Shaping a nanobody against 3-deoxy-D-manno-octulosonic acid kinase

The surface this nanobody covers on 3-deoxy-D-manno-octulosonic acid kinase from Alteromonadaceae is a patchwork of helix, strand and loop. The helices present arginines, the strands carry acidic side chains and a tryptophan, and the loops add both polar and nonpolar groups. All structures and binding outcomes described here are computed predictions rather than measurements.

The target sequence is: MALIEQKISAQQNLFATAEFIGQVTPGWFDVNFWQQQQAITGQAKGRGAAIFIQHQQHQWVLRHYRRGGLVGKFIRDAFWFTGQNRTRVARELNLLAQMREWHLPCPSPVAGRVIQSGLLYRNDILIERIADATDVHDILCKRALTDDQWQSIGRTIRRFHDKQVYHHDLNIHNILLDASDEVWLIDFDKCDIRIGERWKQDNLARLHRSLQKELGKKLGYHFSQSDWLALISGYQP

The starting nanobody, 114 residues long, is: QVQLVESGGGLVQAEGSLRLSCLVSGDISDYYYLGWYRQAPGKQREFVARIEGDGFISYADSVRGRFTISKDNSKKTLYLQMGSLQPEDTAVYYCRLTNNHAYWGQGTQVTVSS

This is the structural model for those sequences.
Amino acid sequence: MALIEQKISAQQNLFATAEFIGQVTPGWFDVNFWQQQQAITGQAKGRGAAIFIQHQQHQWVLRHYRRGGLVGKFIRDAFWFTGQNRTRVARELNLLAQMREWHLPCPSPVAGRVIQSGLLYRNDILIERIADATDVHDILCKRALTDDQWQSIGRTIRRFHDKQVYHHDLNIHNILLDASDEVWLIDFDKCDIRIGERWKQDNLARLHRSLQKELGKKLGYHFSQSDWLALISGYQP
Amino acid sequence: QVQLVESGGGLVQAEGSLRLSCLVSGDISDYYYLGWYRQAPGKQREFVARIEGDGFISYADSVRGRFTISKDNSKKTLYLQMGSLQPEDTAVYYCRLTNNHAYWGQGTQVTVSS
Repeated sequence: MALIEQKISAQQNLFATAEFIGQVTPGWFDVNFWQQQQAITGQAKGRGAAIFIQHQQHQWVLRHYRRGGLVGKFIRDAFWFTGQNRTRVARELNLLAQMREWHLPCPSPVAGRVIQSGLLYRNDILIERIADATDVHDILCKRALTDDQWQSIGRTIRRFHDKQVYHHDLNIHNILLDASDEVWLIDFDKCDIRIGERWKQDNLARLHRSLQKELGKKLGYHFSQSDWLALISGYQP
Repeated sequence: QVQLVESGGGLVQAEGSLRLSCLVSGDISDYYYLGWYRQAPGKQREFVARIEGDGFISYADSVRGRFTISKDNSKKTLYLQMGSLQPEDTAVYYCRLTNNHAYWGQGTQVTVSS
């Protein structure tokens, strides 16, 4: 699955898969465009919240890339331009396309937009929304998962690691369980294909810390040491 | 696009046995979830059994101990051995394979007479 580039102007460039390149317009990246069509079906909470879109038979997520930290206080959504293929959106879409070719359970890429201003750029991404899926964090606020479900999470992370997919921010909010009890990973911003093995343990350690952090914050969070052992047993069969 | 073809359904008396087969047009090692689902008239489709890519097997509680799921990679076939069949097992049985997409077969009718 290859991404196809369409130049709109000197300052605006679009990317899309072959399926969507003949349809994509700059308007797809404007929240107001979708709102006027009553196509917005929800939004994610948090800073830089993504919106959920129903377009024909498709369910999508539209997300604007934002900066964090001290730089984000001055420049909330602009990045140094060093080439179209080096933009956050191009890198995320290309990684998603590769992971889909490997049959990994991740969102399908749809489209992206880069807007340049001088030496800076802003960008947006449009990707598949995983239908009828809930992040595991929200589940754990309400009930425990079974050992089988934890083991399935571990096996899924291993499938990504076996393809050398580094996840920049592997945490409990980026793991989804769908209505068929099948596991998905999301949020591949700043992720890449990475040689080596040591970072794989760092990914698992980050996930473990995210679970421990939530357990410390919430009375009745449904996570225990035996759950972590079940996840590890699925990862290392 | 992969094609899934179920076979082996039919009419059987209670306490009988059937073996369902799902022939896959592609390599079944490309899939992380290989499973059977069923749908009785007027009901929603429900999970029956699943193999994951590493060989881990799960069953619905209603069939555990009576049904056995298996696969043969060289024959590109997923199986469901159904024993001790009851009228409540009457349904259309569907093969499903999933990686980053879910693929369904057309279904095969199983009817268990009392």

Residues are numbered sequentially along each chain, not by an antibody scheme. At the start, the binder's CDR1 lies against target H103, L104, P105 and E182, its CDR2 reaches R155, R159 and S180, and its CDR3 meets S180 and E182. Each design is made from the running best, initially this nanobody, and compared with it.

The first design makes two changes in the binder's CDR3, N99->L and N100->Y. Both asparagines graze target W184, and N100 also grazes target R100. All told, the variant is predicted to bind the target much more weakly. It has no reliable modelled position on the kinase. The larger side chains may crowd the interface, but their effects cannot be separated, and neither is kept.

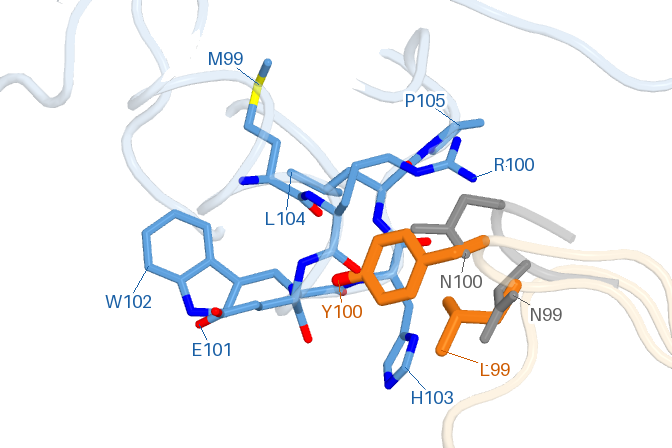
Binder N99->L and N100->Y are laid onto the earlier pose beside target M99 through P105, with old side chains in gray, new ones in orange and target residues in blue. Only one of the repeated predictions is pictured each time, with dashes for its possible hydrogen bonds; the description keeps to bonds found in a majority of the models.

The next design changes R96->H in CDR3. The arginine lies against target S180, hydrogen bonds to it, and forms a salt bridge with E182. The predicted effect on binding is a large decrease. No dependable complex emerges, and R96 stays. Histidine is shorter and mostly uncharged, so it probably cannot supply either the reach or the charge that these contacts require.

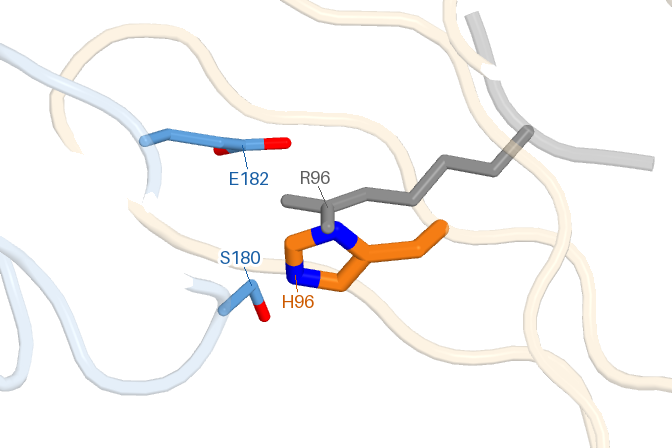
Binder R96->H is shown with target S180 and E182.

Another design pairs D54->G in CDR2 with N99->W in CDR3. Binder D54 has no consistent partner on the target, and N99 only brushes target W184. Under these changes, predicted affinity goes down. The variant's placement is uncertain, and the sparse original contacts do not explain the loss. Glycine may loosen CDR2, or tryptophan may be too bulky. Both changes are dropped.

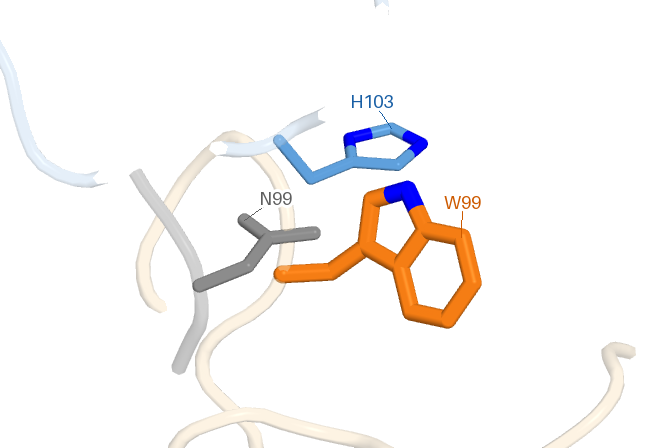
Binder N99->W is laid onto the earlier pose near target H103.

In CDR1, Y32->E replaces a tyrosine that rests on target H103, L104 and P105. With this change, the modelled association seems to improve, and the design becomes the running best. Binder E32 lies against target R100, H103 and W184 and forms a salt bridge with R100. Elsewhere, binder D54 gains a salt bridge with target R159. A slimmer side chain may let the nanobody seat differently, so the benefit need not come from the new charge alone.

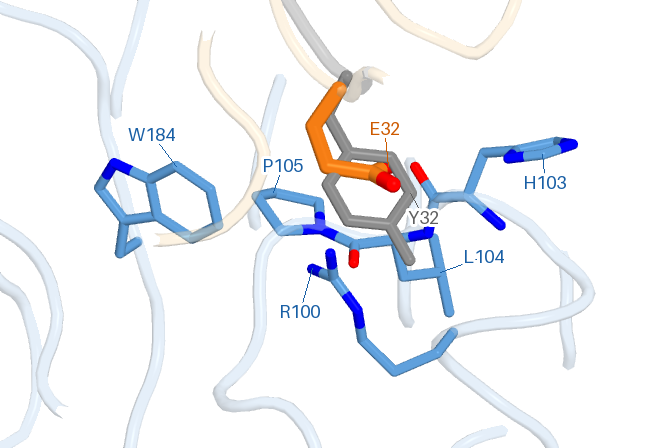
Binder Y32->E is shown with target R100, H103, L104, P105 and W184, the old binder laid onto the new pose.

With E32 in place, the neighboring change Y33->F removes a hydroxyl group. The binder's tyrosine sits against target P105, E182 and W184 and hydrogen bonds to the backbone of V183. All told, this variant is expected to bind far more weakly. It cannot be placed with confidence and is set aside. Because phenylalanine retains the ring, the result suggests that the hydrogen bond is an important anchor.

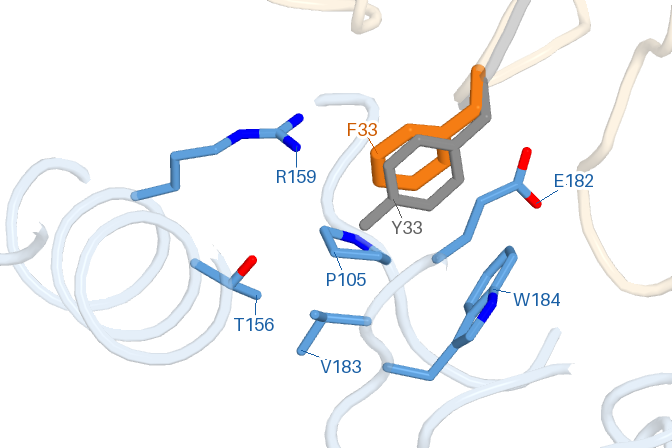
Binder Y33->F is laid onto the earlier pose among target residues including P105, E182, V183 and W184.

At the same position, Y33->W substitutes a larger ring system for the tyrosine that bonds to target V183. The computed change in binding is a large decrease, again without a trustworthy pose. Tryptophan can donate a hydrogen bond, but from a different point on a wider ring. The site appears to need tyrosine's particular shape and donor position, and Y33 is retained.

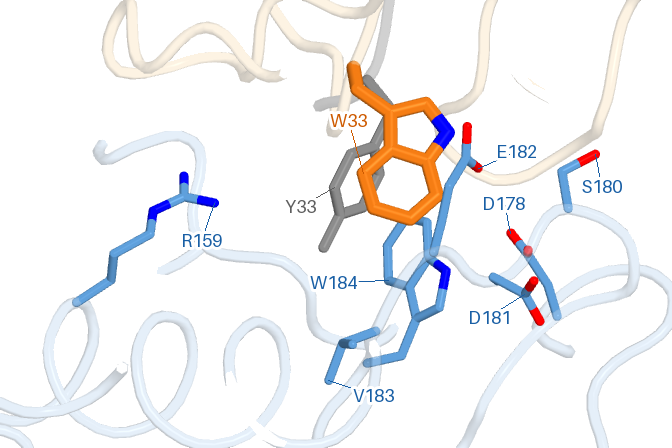
Binder Y33->W is laid onto the earlier pose near target R159, D178 and S180 through W184.

The change R50->L alters a CDR2 arginine that, in the running best, hydrogen bonds to the backbone of target S180 and forms a salt bridge with E182. Under this change, predicted affinity falls sharply. No clear binding arrangement is found, and the arginine stays. A leucine side chain can make neither polar interaction, which probably leaves this oxygen-rich patch poorly matched.

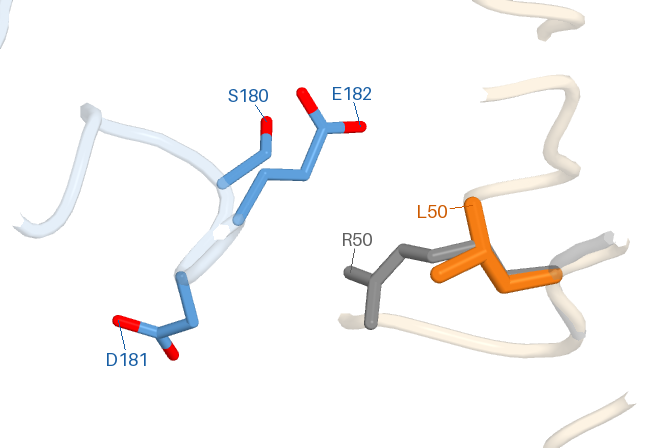
Binder R50->L is laid onto the earlier pose beside target S180, D181 and E182.

The following design makes the CDR3 change N100->R. In the running best, this asparagine hydrogen bonds to target S108 and the backbone of C106, lies against P107, E128 and I130, and pairs its own backbone with that of A131. With arginine here, the modelled association seems to deteriorate greatly. New contacts cannot be assigned reliably, and the change is discarded. The long side chain may not fit so enclosed a site, and its charge would lie near the target's own R100.

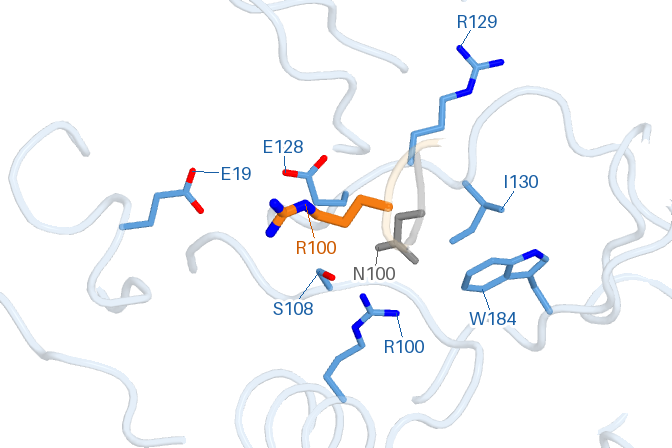
Binder N100->R is shown with target residues including R100, S108, E128, I130 and W184.

Two changes come together next, E32->L in CDR1 and H101->R in CDR3. Binder E32 contacts target R100, H103 and W184, with a salt bridge to R100, while binder H101 hydrogen bonds to target E128. All told, the variant is predicted to bind much more strongly, and both changes enter the running best. L32 keeps the same three neighbors without the salt bridge, and R101 only skims target Q57. Binder N100 gains a hydrogen bond to target R100 and loses its contacts with C106, P107 and I130. Leucine plausibly suits the two rings and the arginine's hydrocarbon stem, but neither change can be credited alone.

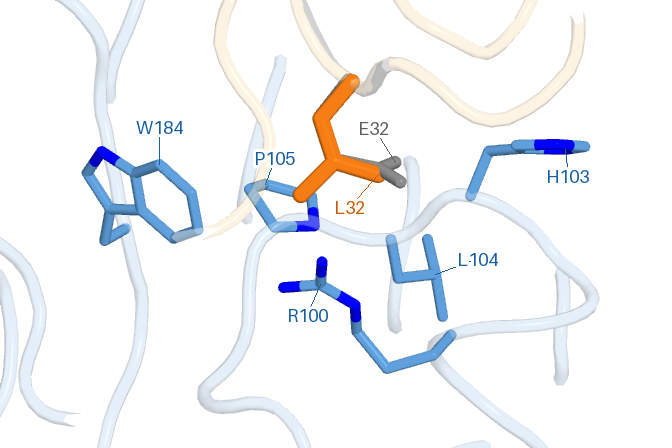
Binder E32->L is shown with target R100, H103, L104, P105 and W184.

On this background, N100->L replaces the binder asparagine that now hydrogen bonds to target R100 and rests on E128. The predicted result is a large drop in binding, so the change is not kept. The leucine does touch target R100, S108, E128 and W184, and binder N99 gains a backbone hydrogen bond to R100. These added contacts do not account for the loss. One possibility is that a branched nonpolar group crowds the site and covers polar atoms without bonding to them.

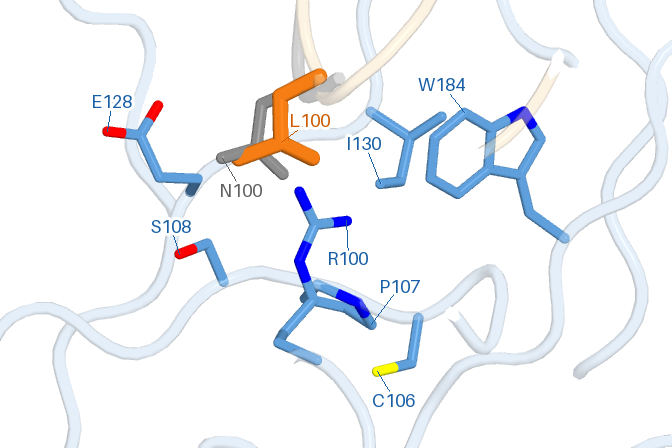
Binder N100->L is shown with target residues including R100, S108, E128 and W184.

The change N100->G removes that same binder side chain, which meets target R100 and E128. Under this change, computed affinity goes up, and glycine joins the running best. G100 forms a backbone-to-backbone hydrogen bond with target A131, and binder N99 gains a backbone hydrogen bond to target R100. Binder T98 loses its hydrogen bond to target E182 and its contact with W184. Given the results with arginine and leucine, the likely explanation is limited space, with glycine letting the CDR3 main chain settle against the target.

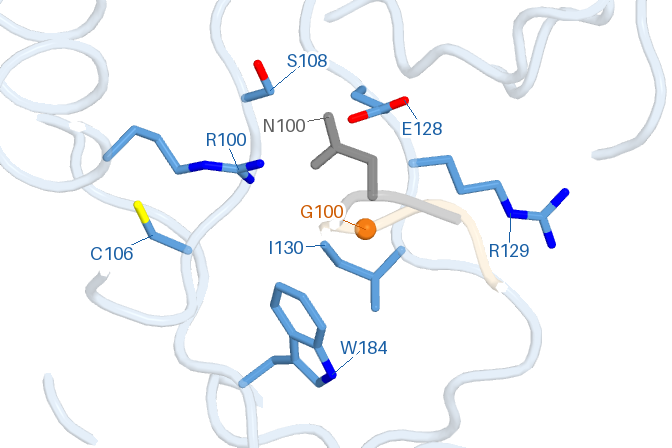
Binder N100->G is shown with target residues including R100, S108, E128 and I130.

In CDR2, F56->Y adds a hydroxyl to a ring that leans on target R155. With this change, the modelled association seems to hold, and the running best keeps F56. The tyrosine leans on the same arginine, suggesting that the ring supplies the contact and the hydroxyl adds little.

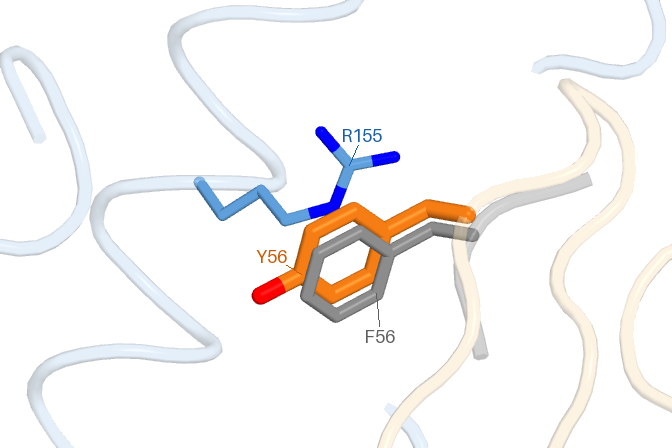
Binder F56->Y is shown with target R155.

The reverse exchange in CDR1, Y31->F, alters a residue in only glancing contact with target H103. All told, the variant is predicted to bind about as strongly as the running best, which keeps Y31. Phenylalanine makes the same faint contact, so this hydroxyl probably contributes little to the interface.

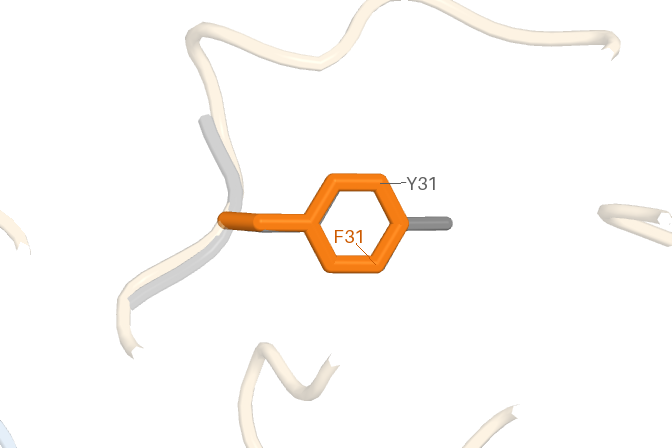
Binder Y31->F is shown with no target residue close enough to be drawn.

The change E52->Y replaces a CDR2 glutamate that forms salt bridges with target R155 and R159. The predicted change in binding is a decrease, and E52 stays. The tyrosine lies against R155 and hydrogen bonds to it, but both salt bridges are gone. Binder T98 regains its contacts with target E182 and W184, while binder R50 no longer rests against E182. A neutral ring seems a poor substitute for a negative charge between two arginines.

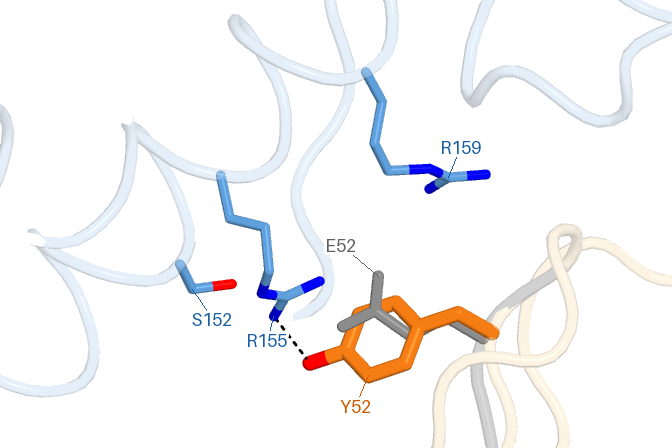
Binder E52->Y is shown with target S152, R155 and R159.

The best design overall carries Y32->L, N100->G and H101->R. Its interface is modelled with confidence, and it is predicted to bind far more strongly than the starting nanobody.

Its sequence is: QVQLVESGGGLVQAEGSLRLSCLVSGDISDYLYLGWYRQAPGKQREFVARIEGDGFISYADSVRGRFTISKDNSKKTLYLQMGSLQPEDTAVYYCRLTNGRAYWGQGTQVTVSS

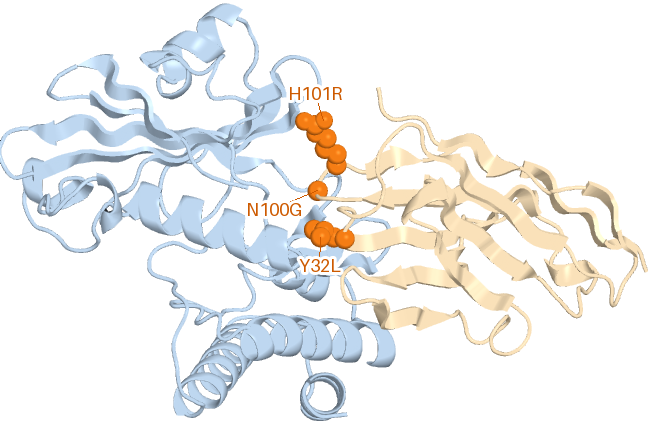
The whole final complex is shown with the target in pale blue, the binder in pale orange and the side chains that differ from the start as orange spheres.

Against this target, the predictions favor a binder that matches two oppositely charged patches. Arginines at binder positions 50 and 96 face target S180 and E182, with R96 also reaching D178. Glutamate at binder position 52, accompanied by D54, faces the basic patch of target R155 and R159. Binder position 33 favors tyrosine over phenylalanine or tryptophan, apparently for its bond to the target backbone.

The predictions also favor glycine at binder position 100, and leucine at 32 against target R100, H103 and W184, although that leucine is assessed only together with binder R101. Binder positions 31 and 56 accept either phenylalanine or tyrosine. The changes they disfavor are losing the charges at binder positions 50, 52 and 96, replacing Y33, and adding bulk at 100 or, less certainly, at 99.